User: An exposed tryptophan marks a loop on my target, the archaeal GMP synthase [glutamine-hydrolyzing] subunit A.

Target sequence: MKIYIIDNGGQWTHREWRTVRDLGVDSTIVPNTVDADVLADADGIILSGGPASIESEISKLGNIKEYMHRYNYPVLGICVGAQFIAIDSGGRVSKALHAEYGKKIVNFTSKDGIFYNIPDSINAWENHNDEIKSISDDYIICAYSDTCRVQAFYHKNRDIFGVQFHPEVNNTEHGTTIFKNFIEKCRR

Starting minibinder: QNGPPSARDQALFRRILKRAGFDDEDFDYFYQRNKDKPVDEFMRAMAQQFGLDYDEIRYLFLNR

The predicted pose of the binder on its target:
Amino acid sequence: MKIYIIDNGGQWTHREWRTVRDLGVDSTIVPNTVDADVLADADGIILSGGPASIESEISKLGNIKEYMHRYNYPVLGICVGAQFIAIDSGGRVSKALHAEYGKKIVNFTSKDGIFYNIPDSINAWENHNDEIKSISDDYIICAYSDTCRVQAFYHKNRDIFGVQFHPEVNNTEHGTTIFKNFIEKCRR
Amino acid sequence: QNGPPSARDQALFRRILKRAGFDDEDFDYFYQRNKDKPVDEFMRAMAQQFGLDYDEIRYLFLNR
């Protein structure tokens, strides 16, 4: 099994890579500018966080639109990666009313997709200035915080998942379980 | 100090991160992305990324 971590310049891209490796999976970080043919052997991809503001700096996310659509593997978007999935669906992302930094309580309204075997509420590490305002009806919004309406989502028919928080950071409760559940989707 | 972190500075910052529950891989990744910053900016970036108190880091740095 091969999972690529698409590096959007995130603070925690190395932890995304390391978490997958430590779960016994071949994990490789690649720039978001590699030719999509590099991903032909992928069983799944993770879109990392990064400093780009989607509204003004979407070009800094390189080729990730093509990576999502060229192949049929599962996709997990983290932070800016999740925001890109929302934009790609036809949704909207803009500056958060209340930027989130540090530990925040995230509440799940559905634990389908990759969110099974975790509590209904977790402390999660947040570091974001933008938030998802809307996402296509092809997705189920399944988590929120007091200050951010869209904390997690999954596609109704495809293995495409997003989290606004950072499951790769050790301050996020049950983050490893989310990665394990994503890896299970990639076994198909 | 106006220069990038010295080897002695890095050793202190590794110890601070270890006390906070992070490890050498976390420091190495952070260092590679921040190594050209003046040490004060480096400490501010470390505090922000790892959720630490900048004033405490600076106190330890000045009193090492």
């Amino acid at each position: 099994m091969k999972i690529y971590i698409i590096d959007n310049g995130g603070q925690w891209t190395h932890r995304e890579w390391r978490t997958v490796r430590d779960l016994g999976v071949d994990s490789t970080i690649v720039p978001n500018t590699v030719d999509a043919d590099v991903l032909a052997d992928a069983d799944g991809i993770i879109l990392s966080g990064g400093p780009a503001s989607i509204e003004s700096e979407i070009s800094k996310l390189g080729n990730i639109k093509e990576y999502m659509h060229r192949y049929n593997y599962p996709v997990l978007g983290i932070c800016v990666g999740a925001q890109f999935i929302a934009i790609d669906s036809g949704g909207r992302v803009s500056k958060a009313l209340h930027a989130e930094y540090g530990k925040k309580i995230v509440n799940f309204t559905s634990k389908d997709g990759i969110f099974y075997n975790i509590p209904d509420s977790i402390n999660a590490w947040e570091n974001h200035n933008d938030e998802i305002k809307s996402i296509s009806d092809d997705y189920i919004i399944c988590a929120y915080s007091d200050t951010c309406r869209v904390q997690a989502f999954y596609h109704k028919n495809r293995d495409i998942f997003g989290v606004q928080f950072h499951p790769e950071v050790n301050n996020t409760e049950h983050g490893t379980t989310i990665f394990k559940n994503f890896i299970e989707k990639c076994r198909r | 100090q106006n220069g990038p972190p010295s080897a002695r500075d890095q050793a202190l910052f590794r110890r601070i991160l270890k006390r906070a529950g992070f490890d050498d891989e976390d420091f190495d990744y952070f260092y590679q992305r921040n190594k050209d910053k003046p040490v004060d900016e480096f400490m501010r970036a470390m505090a922000q990324q790892f959720g630490l108190d900048y004033d405490e880091i600076r106190y330890l740095f000045l009193n090492r």

How do they meet?

Model: That tryptophan, Trp12, lies against binder Phe22, Gln49 and Phe50. Nearby, a target helix presents His14, Arg15 and Arg18 to the binder's acidic Asp23, Glu25 and Asp26. Every structure and binding effect here comes from computation, not experiment.

User: Is D26Y+Q48V an upgrade?

Model: No, a large predicted downgrade. Binder Asp26 hydrogen-bonds to target His14 and pairs with Arg15 and Arg18, while binder Gln48 hydrogen-bonds to target Gln11 and Asn127. Tyrosine lacks the charge and valine the amide, which may explain why no reliable binding mode emerges.

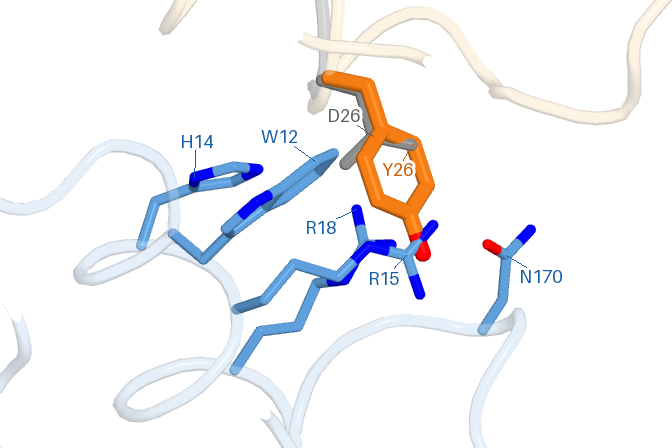
D26Y is overlaid on the earlier pose near target His14, Arg15 and Arg18, with the old side chain gray, the new orange and target residues blue. Here and below, any dashes link polar atoms that lie close in one sampled model; only those that persist from model to model count as bonds in the text.

User: How does D26G+Y29Q stack up against the starting design?

Model: Far behind in predicted binding. Glycine removes the same carboxylate, and glutamine replaces binder Tyr29, which rests against target Gln11 and His14 and hydrogen-bonds to the Gly10 backbone. Where this variant sits is uncertain.

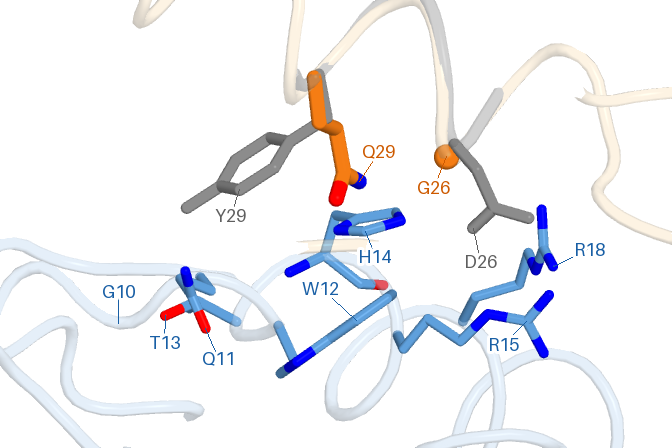
D26G+Y29Q is overlaid on the earlier pose near target Gly10, Gln11, His14 and Arg15.

User: Does F22Y+Q48I make the association less stable?

Model: Yes, much less stable in the model, with no clear placement. Tyrosine adds a hydroxyl where binder Phe22 meets target Trp12 and Asn170, and isoleucine cannot make binder Gln48's side-chain hydrogen bonds. Either could be responsible.

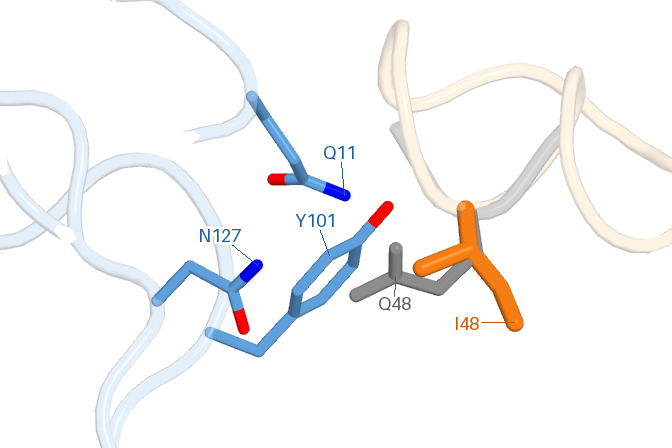
Q48I is overlaid on the earlier pose beside target Gln11, Tyr101 and Asn127.

User: What verdict would you give E25A+F50L?

Model: Unfavourable; predicted binding drops sharply. Alanine cannot keep binder Glu25's salt bridges to target Arg18 and Arg21, and leucine removes an aromatic partner of target Trp12. The new contacts cannot be reliably read.

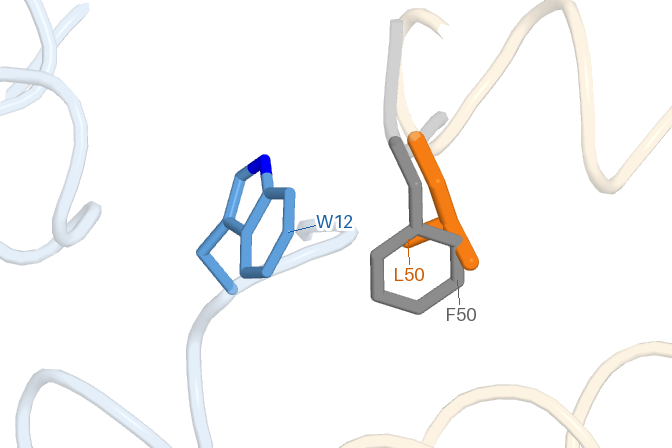
F50L is overlaid on the earlier pose beside target Trp12.

User: Pick the word for Y29V+Q48K+Q49I: stronger or weaker?

Model: Stronger, by prediction, so it becomes the best design so far. Binder Val29 still touches target Gln11 and His14, binder Lys48 lies against target Tyr101, and binder Ile49 against target Gln11, but all three positions lose their hydrogen bonds. Binder Asp26 also trades its salt bridge with target Arg18 for a backbone hydrogen bond to Gln11, and binder Glu25 shifts its packing from target Arg18 to His14. Nonpolar contact may suit this surface, though no single swap can take the credit.

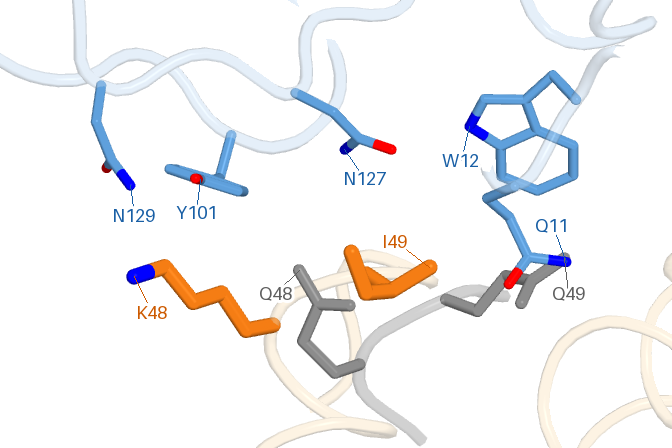
Q48K+Q49I is shown with target Gln11, Trp12, Tyr101 and Asn127.

User: Is adding E25R+K48M an upgrade?

Model: No, a predicted downgrade. Binder Arg25 still touches target His14 but loses the salt bridge to Arg18, while binder Met48 keeps the contact with target Tyr101. Bringing a positive charge near an arginine is a plausible cost.

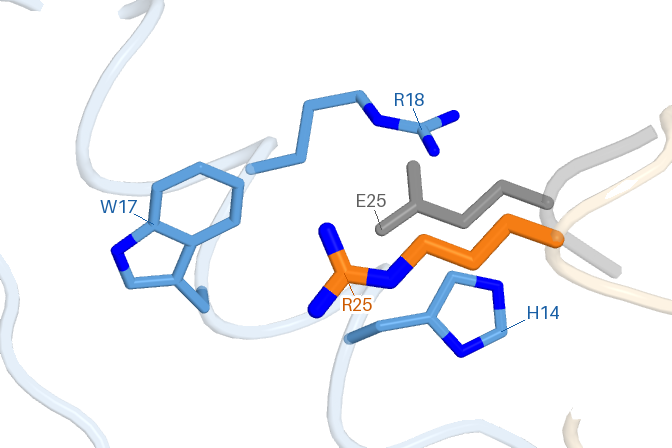
E25R is shown with target His14, Trp17 and Arg18.

User: How does D26L+V29T+G51W compare with the best design so far?

Model: Far behind in predicted binding, and without a dependable pose. Leucine cannot reproduce binder Asp26's polar bonds to target His14 and Arg15. Threonine makes a packing position more polar, and tryptophan adds bulk where binder Gly51 only grazes target Trp125.

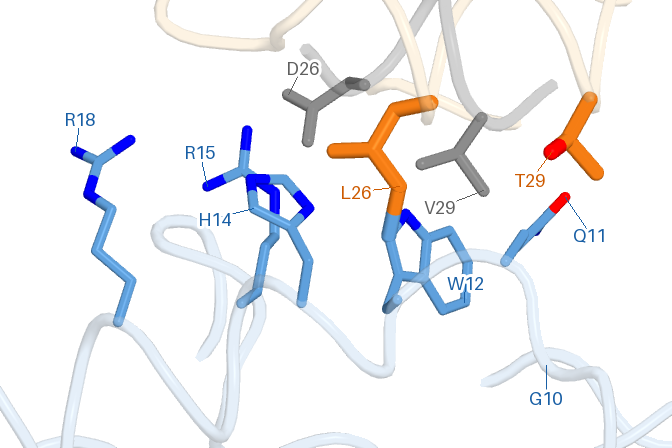
D26L+V29T is shown with target Gln11, His14 and Arg15.

User: Does V29A+I49T destabilize the association?

Model: Yes, greatly, according to the prediction. Binder Ala29 hardly reaches target Gln11 and His14, and binder Glu25 loses its contact with that histidine. Binder Thr49 still meets target Gln11. Both new side chains are smaller, so thinner packing is a likely cause.

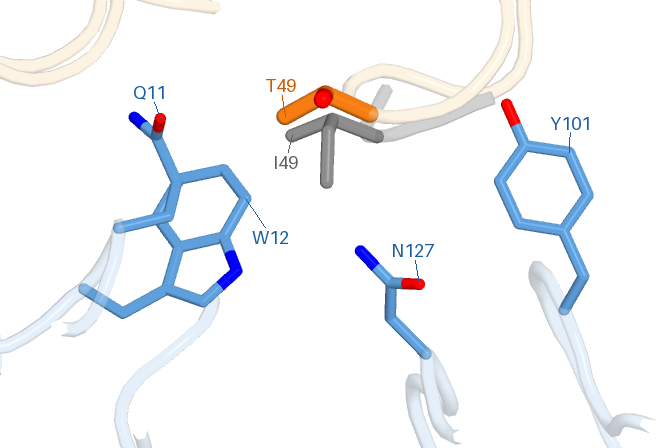
I49T is shown with target Gln11, Trp12, Tyr101 and Asn127.

User: What is the verdict on F22S+D26Y+V29T?

Model: Unfavourable; expected binding falls steeply, and the binder's position is unresolved. Serine removes the ring facing target Trp12, tyrosine removes the charge facing target Arg15, and threonine puts a hydroxyl into valine's packing site.

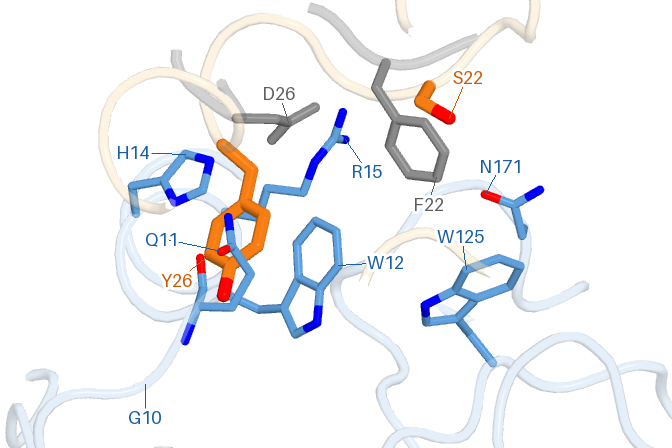
F22S+D26Y is overlaid on the earlier pose near target Trp12, His14 and Arg15.

User: Stronger or weaker with D26I+V29L+R33S?

Model: Much weaker, as modelled, with no trustworthy geometry. The binder again lacks the Asp26 carboxylate, and leucine reshapes position 29. Serine is probably too short to replace binder Arg33's hydrogen bonds to target Gln11 and the Gly9 backbone.

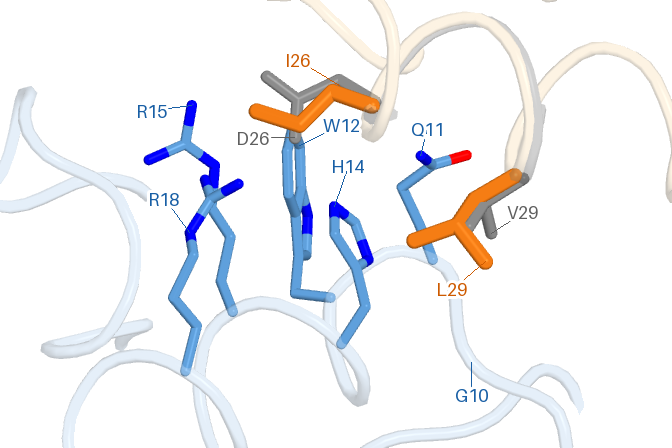
D26I+V29L is overlaid on the earlier pose near target Gln11, His14 and Arg15.

User: Is Y31W+R33K an upgrade?

Model: Yes, a predicted upgrade, and both swaps carry forward. Binder Lys33 keeps the hydrogen bond to the target's Gly9 backbone but gives up arginine's contacts with Gly10 and Gln11. Binder position 31 makes no lasting target contact before or after. The contacts don't explain the gain.

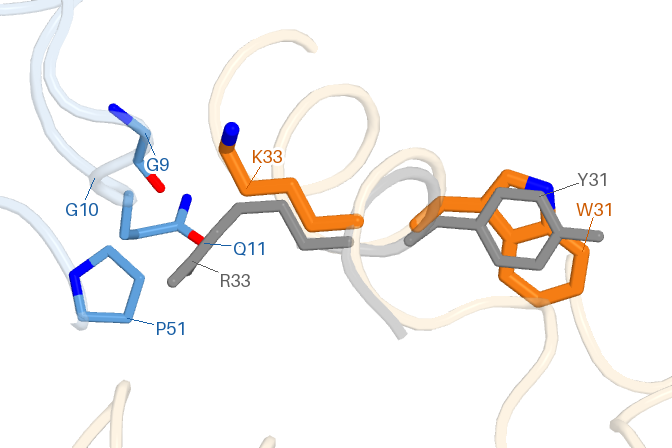
Y31W+R33K is shown with target Gly9, Gly10, Gln11 and Pro51.

User: How does F22W+D26L+K33Y stack up against that design?

Model: Far behind in the prediction, with no settled pose. Tryptophan enlarges the ring beside target Trp12, leucine removes the charge paired with target Arg15, and tyrosine replaces the amine suited to target Gly9's backbone. Their effects cannot be separated.

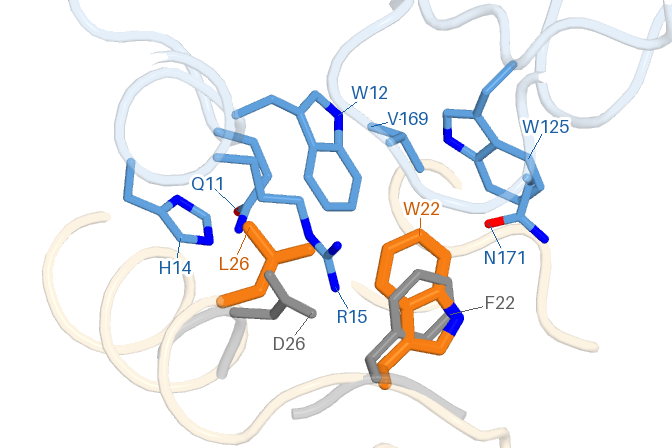
F22W+D26L is overlaid on the earlier pose near target Trp12, His14, Arg15 and Trp125.

User: Does E25A+V29P make the association less stable?

Model: Yes, computed stability falls a long way, and the arrangement becomes uncertain. Alanine cannot pair with target Arg18. Proline replaces the valine against target Gln11 and His14 and, lacking a backbone amide hydrogen, may disrupt the binder's second helix.

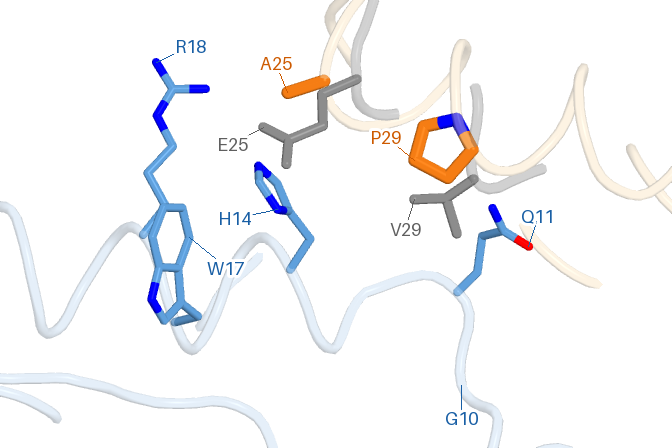
E25A+V29P is shown with target Gln11, His14 and Arg18.

User: Your verdict on A45D+Y59R?

Model: Favourable; predicted binding rises, making this the best design so far. The swaps lie in the binder's third and fourth helices, and neither position holds a target contact before or after. An effect on the fold or on long-range electrostatics is possible, but the contacts offer no explanation.

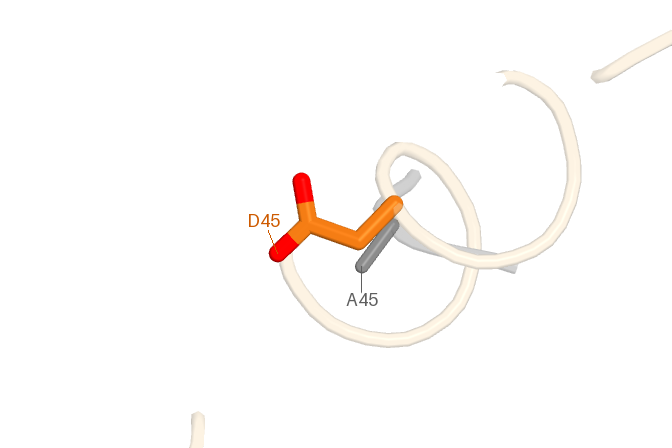
A45D is shown with no target residue close enough to draw.

User: Is E25H+K48I stronger or weaker?

Model: Weaker, by prediction. Binder His25 stays against target His14 and binder Ile48 against target Tyr101, but the salt bridge to target Arg18 disappears. As with E25R+K48M, the lost acid may matter, although both variants also remove the lysine.

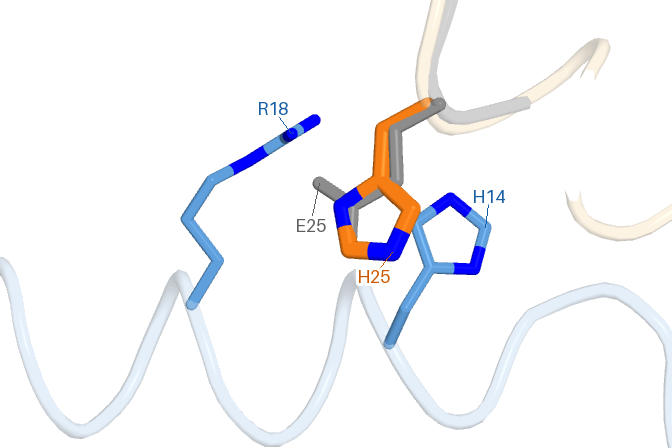
E25H is shown with target His14 and Arg18.

User: Is F30S+I49Y+F50I an upgrade?

Model: No, a large predicted downgrade, with the binder's placement in doubt. Serine replaces binder Phe30, which only brushes target Gln11, and tyrosine adds bulk where binder Ile49 rests on that glutamine. Isoleucine removes the binder Phe50 ring lying against target Gln11 and Trp12. Losing two phenylalanines could disturb both the interface and the binder's own fold.

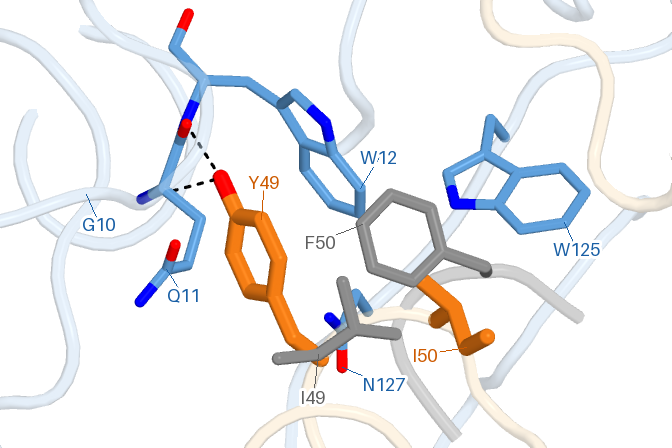
I49Y+F50I is shown with target Gly10, Gln11, Trp12, Trp125 and Asn127.

User: How does R19K+A47S stack up against the best design so far?

Model: Roughly level in predicted binding, so neither swap is kept. Both are mild changes at binder positions with no persistent target contact before or after, which fits the flat result.

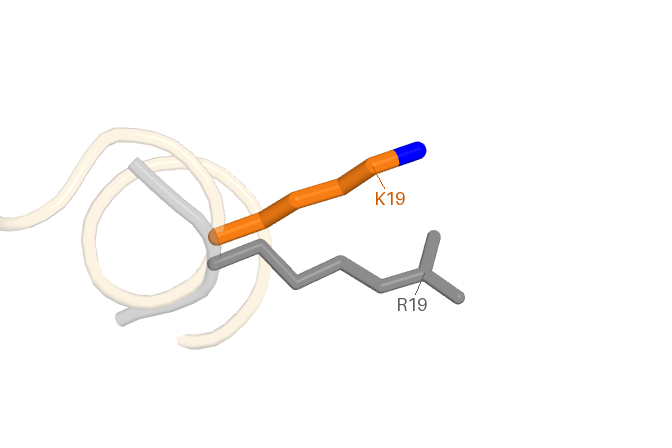
R19K is shown with no target residue close enough to draw.

User: Which design comes out best overall?

Model: The one carrying Y29V+Y31W+R33K+A45D+Q48K+Q49I+Y59R. It is predicted to bind far better than the start, with a confidently modelled interface.

Final sequence: QNGPPSARDQALFRRILKRAGFDDEDFDVFWQKNKDKPVDEFMRDMAKIFGLDYDEIRRLFLNR

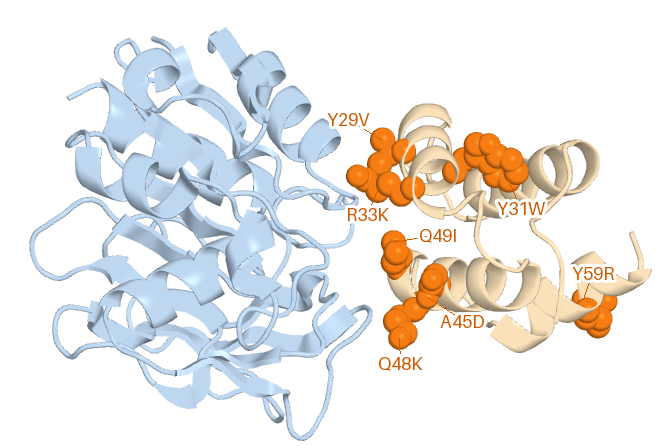
The whole final complex is shown with the target pale blue, the binder pale orange and side chains that differ from the start as orange spheres.

User: What does this target want from a binder?

Model: The predictions favour an acidic patch facing the target's basic helix: binder Asp23 pairs with target Arg15 and Arg18, binder Glu25 with target Arg18, and binder Asp26 with target Arg15 while also hydrogen-bonding to His14 and Gln11. They also favour phenylalanines at binder positions 22 and 50 against target Trp12, and branched nonpolar side chains, binder Val29 and Ile49, around target Gln11. Binder Lys33 donates a hydrogen bond to the target's Gly9 backbone, and binder Lys48 lays its long side chain against target Tyr101.

The predictions argue against removing the binder's acids at 25 or 26, replacing either of those phenylalanines, or putting alanine, threonine or proline at 29. Every variant combines swaps, so these preferences remain inferences about individual positions.